# Design review: a nanobody against a Stage 0 sporulation protein A homolog

The target was the Stage 0 sporulation protein A homolog from Proteiniborus, possibly a single domain of it.

Target sequence: MNPRVLCVDDQYGIRVLLKEILKSDYEVMTVETGEEAIENVWKFAPHVVILDMKLSKMKGTDVLKSIKEINCSIGTIILTGYQDSDLINEIKKSNPEKIIFKPFDIEQIKNSVKELVENSIENTQVS

Starting nanobody: QVQLVESGGGLVQAGGSLRLSCAASGSTSEIRQNGWYRQAPGKQRDFLAVILSSGITTYADSVKGRFTISRDNAKNTAYLQMNSLKVEDTAVYYCAARILNHPYVLYWGQGTQVTVSS

This is the structural model for those sequences.
């Protein structure tokens, strides 16, 4: 079975782009809210989550914290257009694996997902 | 092993309330999150709610405002308070859990029937 990737972004164009570039290698689900993200981390059990920090109802940092609480082996890639030092410091407190600033390179996304999928599978096979 | 047993189901009139319980036994210290699902005849099993160990909760849109998930850590029991029940809520209700060392596996109870009559 293909590894699972959850993409969380409230922008339709970004959700379509991420799905198109990843769907050949991964089972991809896209959602637009933090609440849907938490629900689907629980339900879909992704190996990697790509998480936009700009979400309409929940703080992106609270979503990141919840993802790690559900399963700390999930590889998290943060997408953000903001380089505010206070926001970046808050994000780092939840230990995301990658922070990628918008605008982003498609190959950077593909390479980061591949790396983090491999790490997530290795961490879950210890037992 | 973790075992989950649901209770509290039954027959109730539309507009009424029920409280479901999910008692966990076995290696319960490993439980990290609890969830509730339901399955009506001929339909897929549907997500209703999850509660994280931090106390954060999330609900499916169809039950938001009517159902409340909670957990009593001392009793290793999760609850689903169901208010303003509708005939459409008729289903078998399942408790689910994830545990620390198997985060990609859902552990299921046997289910409890809830029947809402008009």
């Amino acid at each position: 079975m293909n590894p699972r990737v959850l993409c969380v972004d409230d922008q339709y164009g970004i959700r379509v782009l991420l799905k198109e570039i990843l769907k050949s290698d991964y089972e991809v689900m896209t959602v637009e809210t933090g609440e849907e993200a938490i629900e689907n981390v629980w339900k879909f059990a992704p190996h990697v989550v790509i998480l936009d920090m700009k979400l309409s109802k929940m703080k992106g940092t609270d979503v990141l914290k919840s993802i790690k609480e559900i399963n700390c082996s999930i590889g998290t890639i943060i997408l953000t257009g903001y380089q505010d030092s206070d926001l970046i410091n808050e994000i780092k407190k939840s230990n995301p694996e990658k922070i990628i600033f918008k605008p982003f390179d498609i190959e950077q996304i593909k390479n980061s997902v591949k790396e983090l999928v491999e790490n997530s599978i290795e961490n879950t096979q210890v037992s | 092993q973790v075992q989950l047993v649901e209770s509290g189901g039954g027959l109730v009139q539309a507009g009424g309330s029920l409280r479901l319980s999910c008692a966990a036994s076995g290696s319960t210290s490993e439980i990290r999150q609890n969830g509730w699902y339901r399955q009506a005849p001929g339909k897929q099993r549907d997500f209703l709610a999850v509660i994280l160990s931090s106390g954060i909760t999330t609900y499916a849109d169809s039950v938001k405002g009517r159902f409340t998930i909670s957990r009593d850590n001392a009793k290793n029991t999760a609850y689903l308070q169901m208010n303003s029940l509708k005939v459409e809520d008729t289903a078998v209700y399942y408790c689910a859990a994830r545990i620390l060392n198997h985060p990609y596996v859902l552990y299921w109870g046997q289910g409890t029937q809830v029947t809402v009559s008009s």

All structures were computer models of the target with the binder, and all binding outcomes were predicted from them, not measured.

1. The first mutant put S54T/A96W/R98Y/H102F into the starting design. In CDR2, S54 hydrogen-bonded to target E69. In CDR3, R98 lay against target W42 and bonded to its backbone, while A96 and H102 grazed target W42 and S127, respectively. The mutant was predicted to bind far more loosely. It could not be placed reliably on the target; crowding around W42 was plausible, but no single substitution could be blamed.

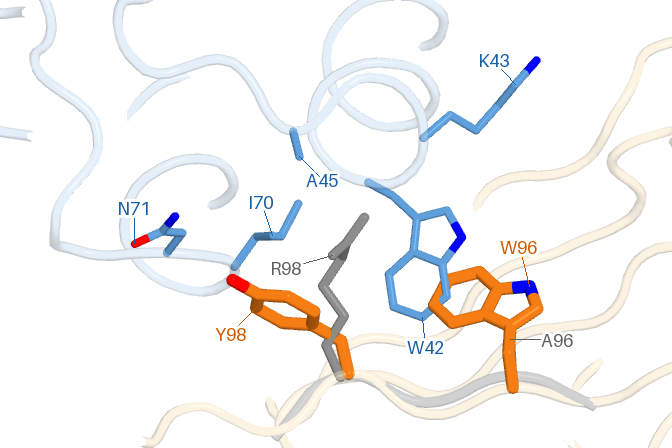
R98Y/A96W overlaid on the earlier pose near target W42 and I70, with old side chains gray, new ones orange and target residues blue. In every panel, a dashed line is a polar contact in that particular model; the text follows the consensus of the predictions, so the two can differ.

2. N34M changed a CDR1 residue that only brushed target W42. Binding was expected to weaken. Methionine touched W42 just as lightly, and binder A96 settled against it, so the contacts did not explain the loss.

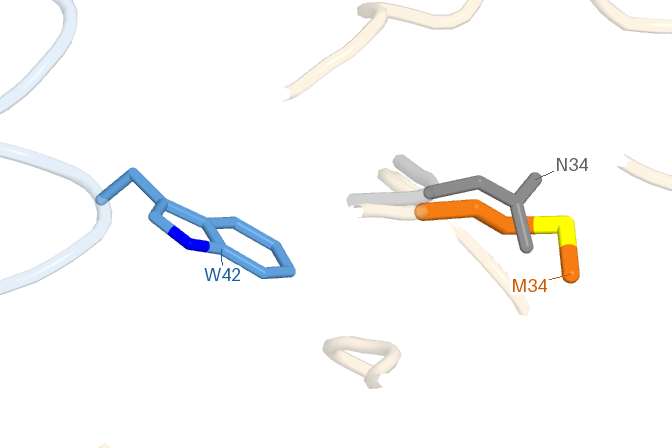
N34M beside target W42.

3. S29F replaced a CDR1 serine with no lasting target contact. Relative to the current lead, it gave an about equivalent predicted binder and was not kept. Binder A96 again closed on target W42, but the phenylalanine stayed off the interface, probably explaining why its bulk was tolerated.

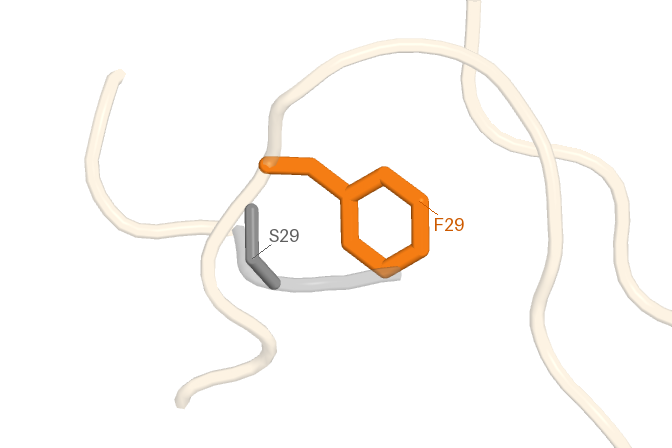
S29F, with no target residue near enough to draw.

4. S53A/R98Y/Y104V/L106V altered CDR2 and CDR3. S53 hydrogen-bonded to target E69, and R98 and L106 rested on target W42. Y104 lay against target A45, H47, N71 and T124, bonding to N71 and S120. Predicted binding was far looser. No dependable complex emerged, perhaps because hydrogen-bonding groups and packing surface were removed together.

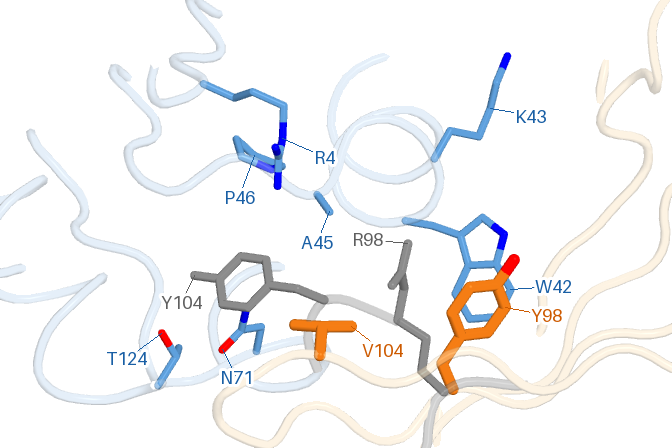
Y104V/R98Y overlaid on the earlier pose near target W42, A45 and N71.

5. G35Y replaced a CDR1 glycine that skimmed target W42. Binding was expected to weaken sharply. The model found no convincing placement, suggesting that a large ring could not fit where glycine had left room for the tryptophan.

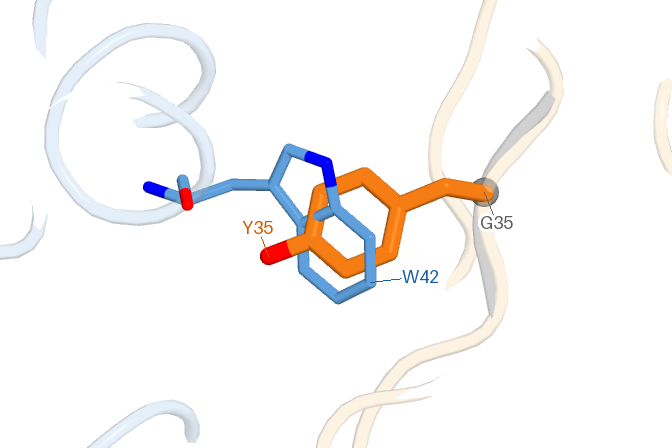
G35Y overlaid on the earlier pose beside target W42.

6. S29F/I56V changed the noncontacting S29 and a CDR2 isoleucine that grazed target S66. The pair made a better predicted binder and became the current lead. V56 lightly touched target I38 and S66, F29 made no stable contact, and binder A96 packed against target W42. Since S29F alone had been neutral, the smaller side chain at 56 probably helped, alone or in combination.

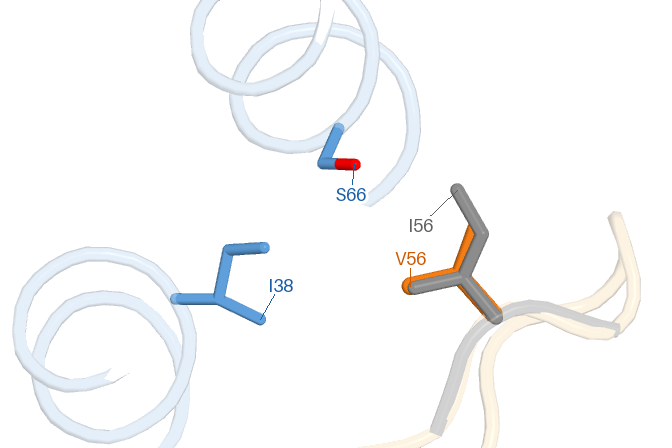
I56V near target I38 and S66.

7. S53L/L106Y enlarged a serine bonded to target E69 and a leucine resting on target W42. This mutant was computed to bind far more loosely. Its position on the target was uncertain. Loss of the serine hydroxyl, or excess bulk at either site, could have been responsible.

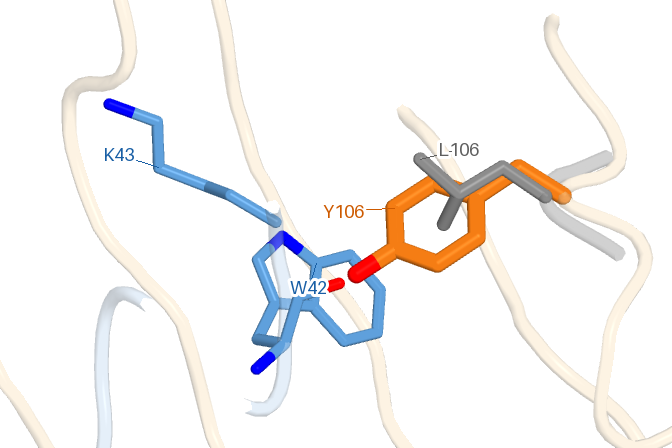
L106Y overlaid on the earlier pose near target W42 and K43.

8. S54A/Y59E/Y104E/L106T changed the noncontacting Y59 in CDR2, along with S54 at target E69, Y104 in the patch around target N71, and L106 at target W42. Binding was expected to weaken. A54 lost the E69 hydrogen bonds, E104 kept only a bond to N71, and neither E59 nor T106 held a contact. Binder Q33 also lost a bond to the target I70 backbone, and A96 its packing on W42. The cost was probably shared among these losses.

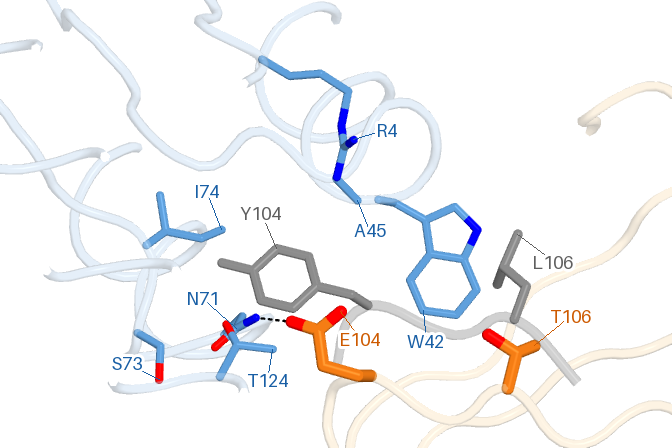
Y104E/L106T near target W42, A45 and N71.

9. R32S/L52Y/S54T/R98H spanned all three loops. R32 brushed target E69 and S54 bonded to it, L52 sat against target S66, E69 and I70, and R98 held target W42. Relative to the current lead, the predicted binder was far poorer. No reliable arrangement was found; bulkier residues may have crowded the E69 site, or histidine may have lacked arginine's reach.

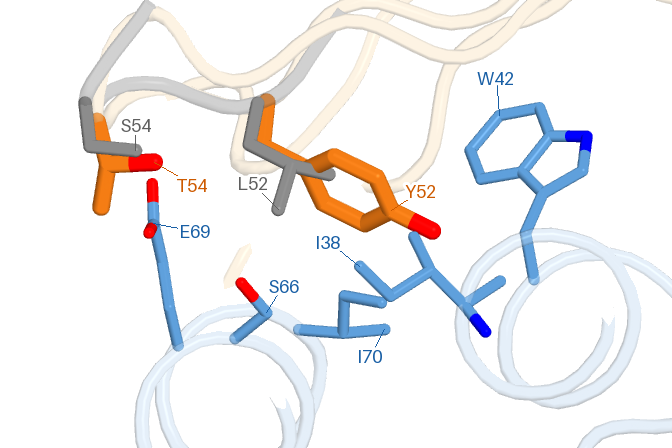
L52Y/S54T overlaid on the earlier pose near target S66, E69 and I70.

10. Y104Q changed only the tyrosine that contacted target A45, H47, N71, S120 and T124. The modelled binding was looser. Glutamine merely grazed A45 and N71, suggesting that a flexible polar side chain could not replace the ring's broad packing surface and well-placed hydroxyl.

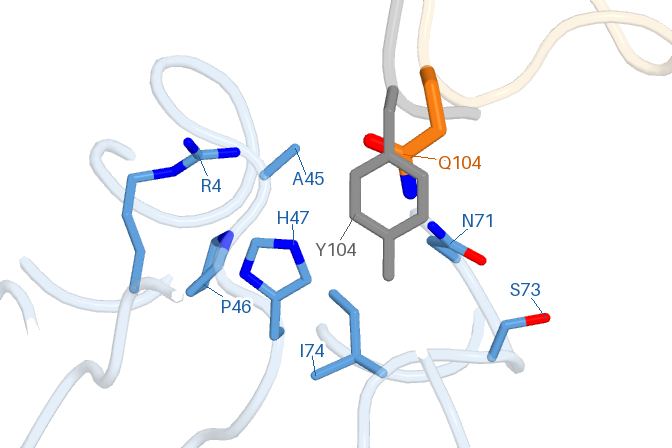
Y104Q near target A45, H47 and N71.

11. Y59T shortened a CDR2 residue without a persistent target contact. Binding was expected to stay about the same, and the substitution was not retained. Threonine made no such contact either, consistent with a position that contributed little.

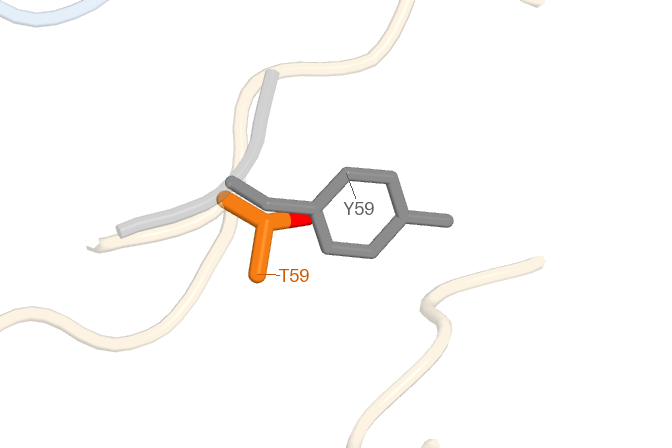
Y59T, with no target residue within drawing range.

12. T58V exchanged a hydroxyl for a methyl group on a CDR2 residue lying against target E39. It made a better predicted binder and became the current lead. Valine packed against target E35 and I38 instead. A nonpolar group of similar size probably suited the isoleucine and the carbon portion of the glutamate.

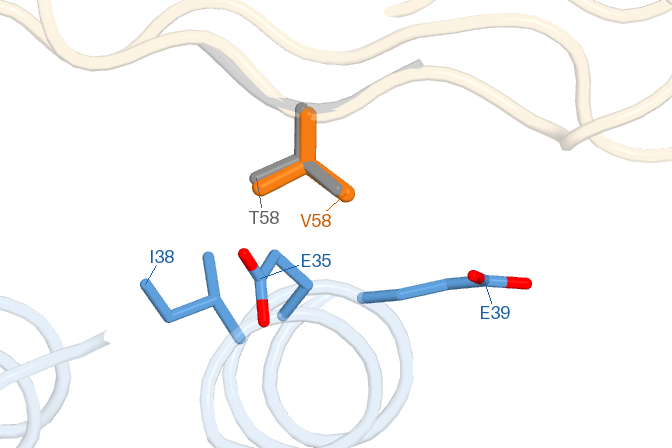
T58V near target E35, I38 and E39.

13. V50L/A97M/R98Y/Y104G altered V50 and R98, both against target W42, A97, which grazed it, and Y104 in the target N71 patch. Predicted binding was far looser. L50 and M97 preserved the old contacts, while Y98 bonded to the backbone of target V41 and W42 and packed against W42 and I70. However, G104 only skimmed target R4 and A45, binder Q33 lost its hold on I70, and framework Y37 stopped packing against W42. These losses apparently outweighed the new contacts.

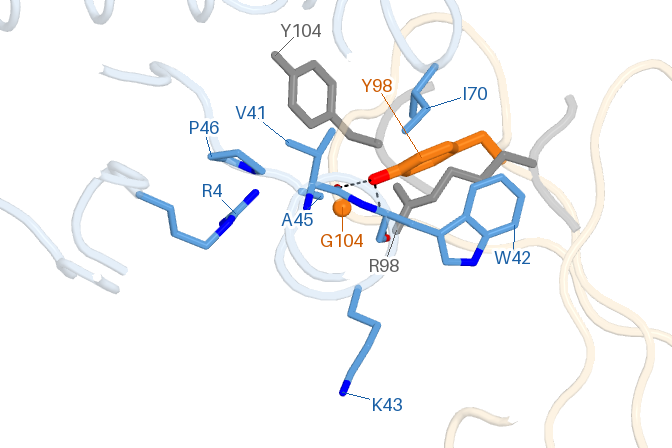
Y104G/R98Y near target V41, W42, A45 and I70.

14. Q33A/N34M/V105D/L106N changed CDR1 and CDR3. Q33 lay against target W42 and I70 and bonded to the backbone of E69 and I70. N34 brushed W42, L106 rested on it, and V105 had no lasting contact. Binding was expected to strengthen, and the mutant became the current lead. A33 and N106 packed against W42, M34 grazed it, and D105 stayed clear. Binder V58 added target E39, and the backbone of binder P103 bonded to target N71 while Y104 lost its bond there. The loops may have settled more favorably, but no substitution could take individual credit, and N34M alone had been unfavorable.

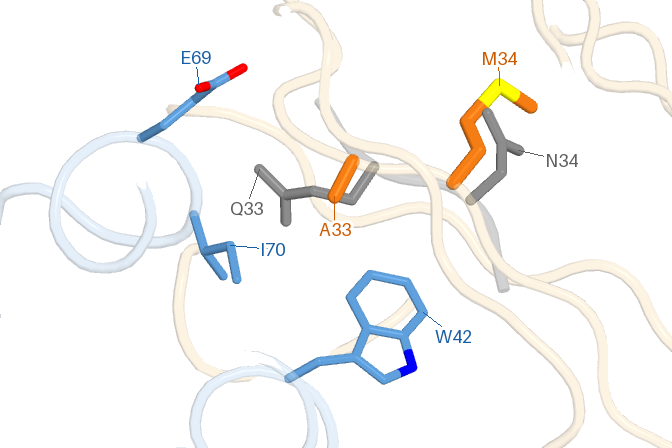
Q33A/N34M near target W42, E69 and I70.

15. A96V/N106V replaced two CDR3 residues that both lay against target W42. Relative to the current lead, this made a poorer predicted binder. V96 kept its contact, but V106 did not, and packing was lost between binder V58 and target E39 and between binder Y104 and target H47. Threonine at 106 had also lost W42, so branching close to the backbone may have fitted poorly there.

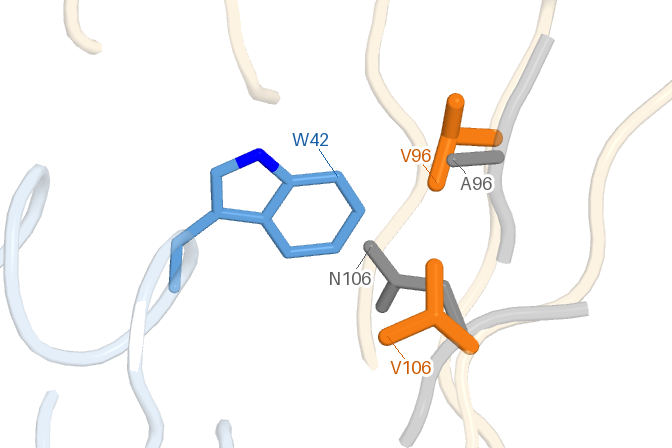
A96V/N106V beside target W42.

16. V56L/V58F/Y59T/Y104D changed V58, set against target E35, I38 and E39, and its lightly contacting neighbors V56 and Y59. It also replaced Y104, which covered the target N71 patch and bonded to target S120. The mutant was predicted to bind far more loosely. Without a trustworthy complex, crowding at 58 and loss of the ring at 104 remained only possible causes.

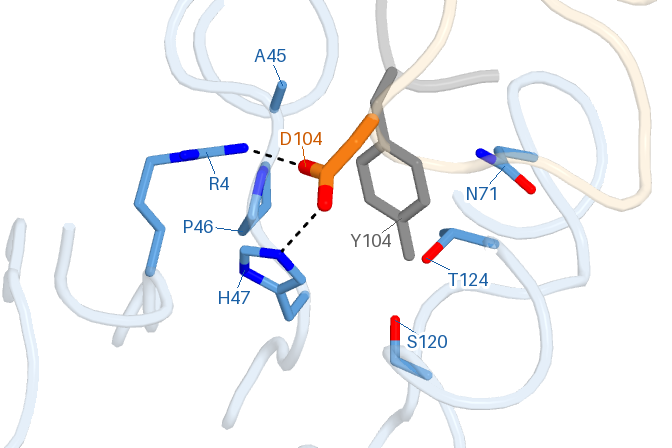
Y104D near target A45, H47, N71, S120 and T124.

17. L52F/Y104H replaced the leucine against target S66, E69 and I70 and the tyrosine bonded to target S120. Binding was expected to weaken greatly. The binder could not be positioned with confidence. Phenylalanine may have been too bulky, as tyrosine may have been at 52, or histidine too short to reach S120.

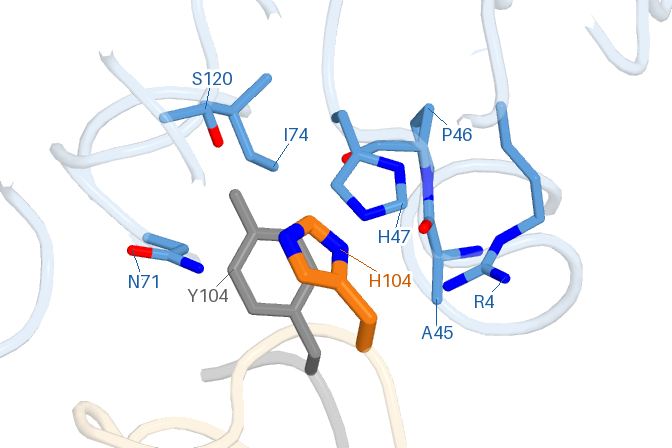
Y104H near target H47, N71 and S120.

The best design overall was mutant 14, which carried S29F/Q33A/N34M/I56V/T58V/V105D/L106N. It was predicted to bind far better than the starting nanobody, and its interface was modelled with confidence.

Final sequence: QVQLVESGGGLVQAGGSLRLSCAASGSTFEIRAMGWYRQAPGKQRDFLAVILSSGVTVYADSVKGRFTISRDNAKNTAYLQMNSLKVEDTAVYYCAARILNHPYDNYWGQGTQVTVSS

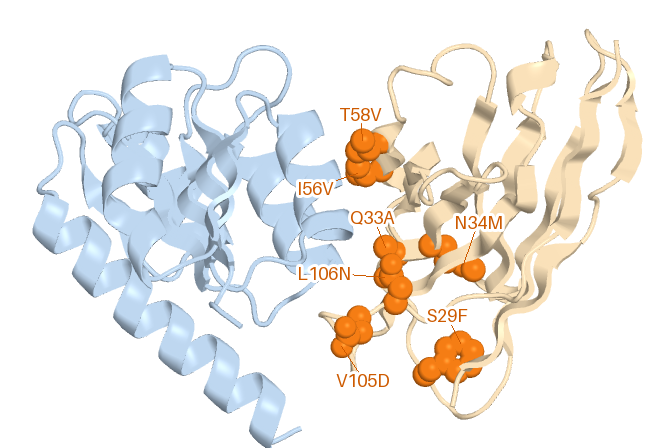
The whole final complex, with the target pale blue, the binder pale orange and side chains that differ from the start as orange spheres.

The predictions favored a binder that enclosed target W42 without crowding it. Framework Y37 and F47, together with V50 and R98, supplied packing, and Y37 and R98 added hydrogen bonds. Small residues at 33, 35 and 96 appeared to leave room, while leucine or asparagine at 106 maintained contact. Every replacement of R98 fared badly, although none was tested alone.

Around that center, the favored designs offered target E69 the hydrogen bonds of binder S53 and S54, with L52 and R32 alongside. Compact valines at binder 56 and 58 suited the surface near target I38, and framework K64 formed a salt bridge with target E35 in the final model. Binder Y104 covered target A45, H47, N71 and T124 and bonded to S120, with neighboring P103 also holding N71. The predictions argued most directly against bulk at binder 35 and giving up tyrosine at 104. Less certainly, because these came only in combinations, they disfavored aromatic rings at 52, 58, 96 or 106, valine or threonine at 106, and replacing the serines at 53 and 54.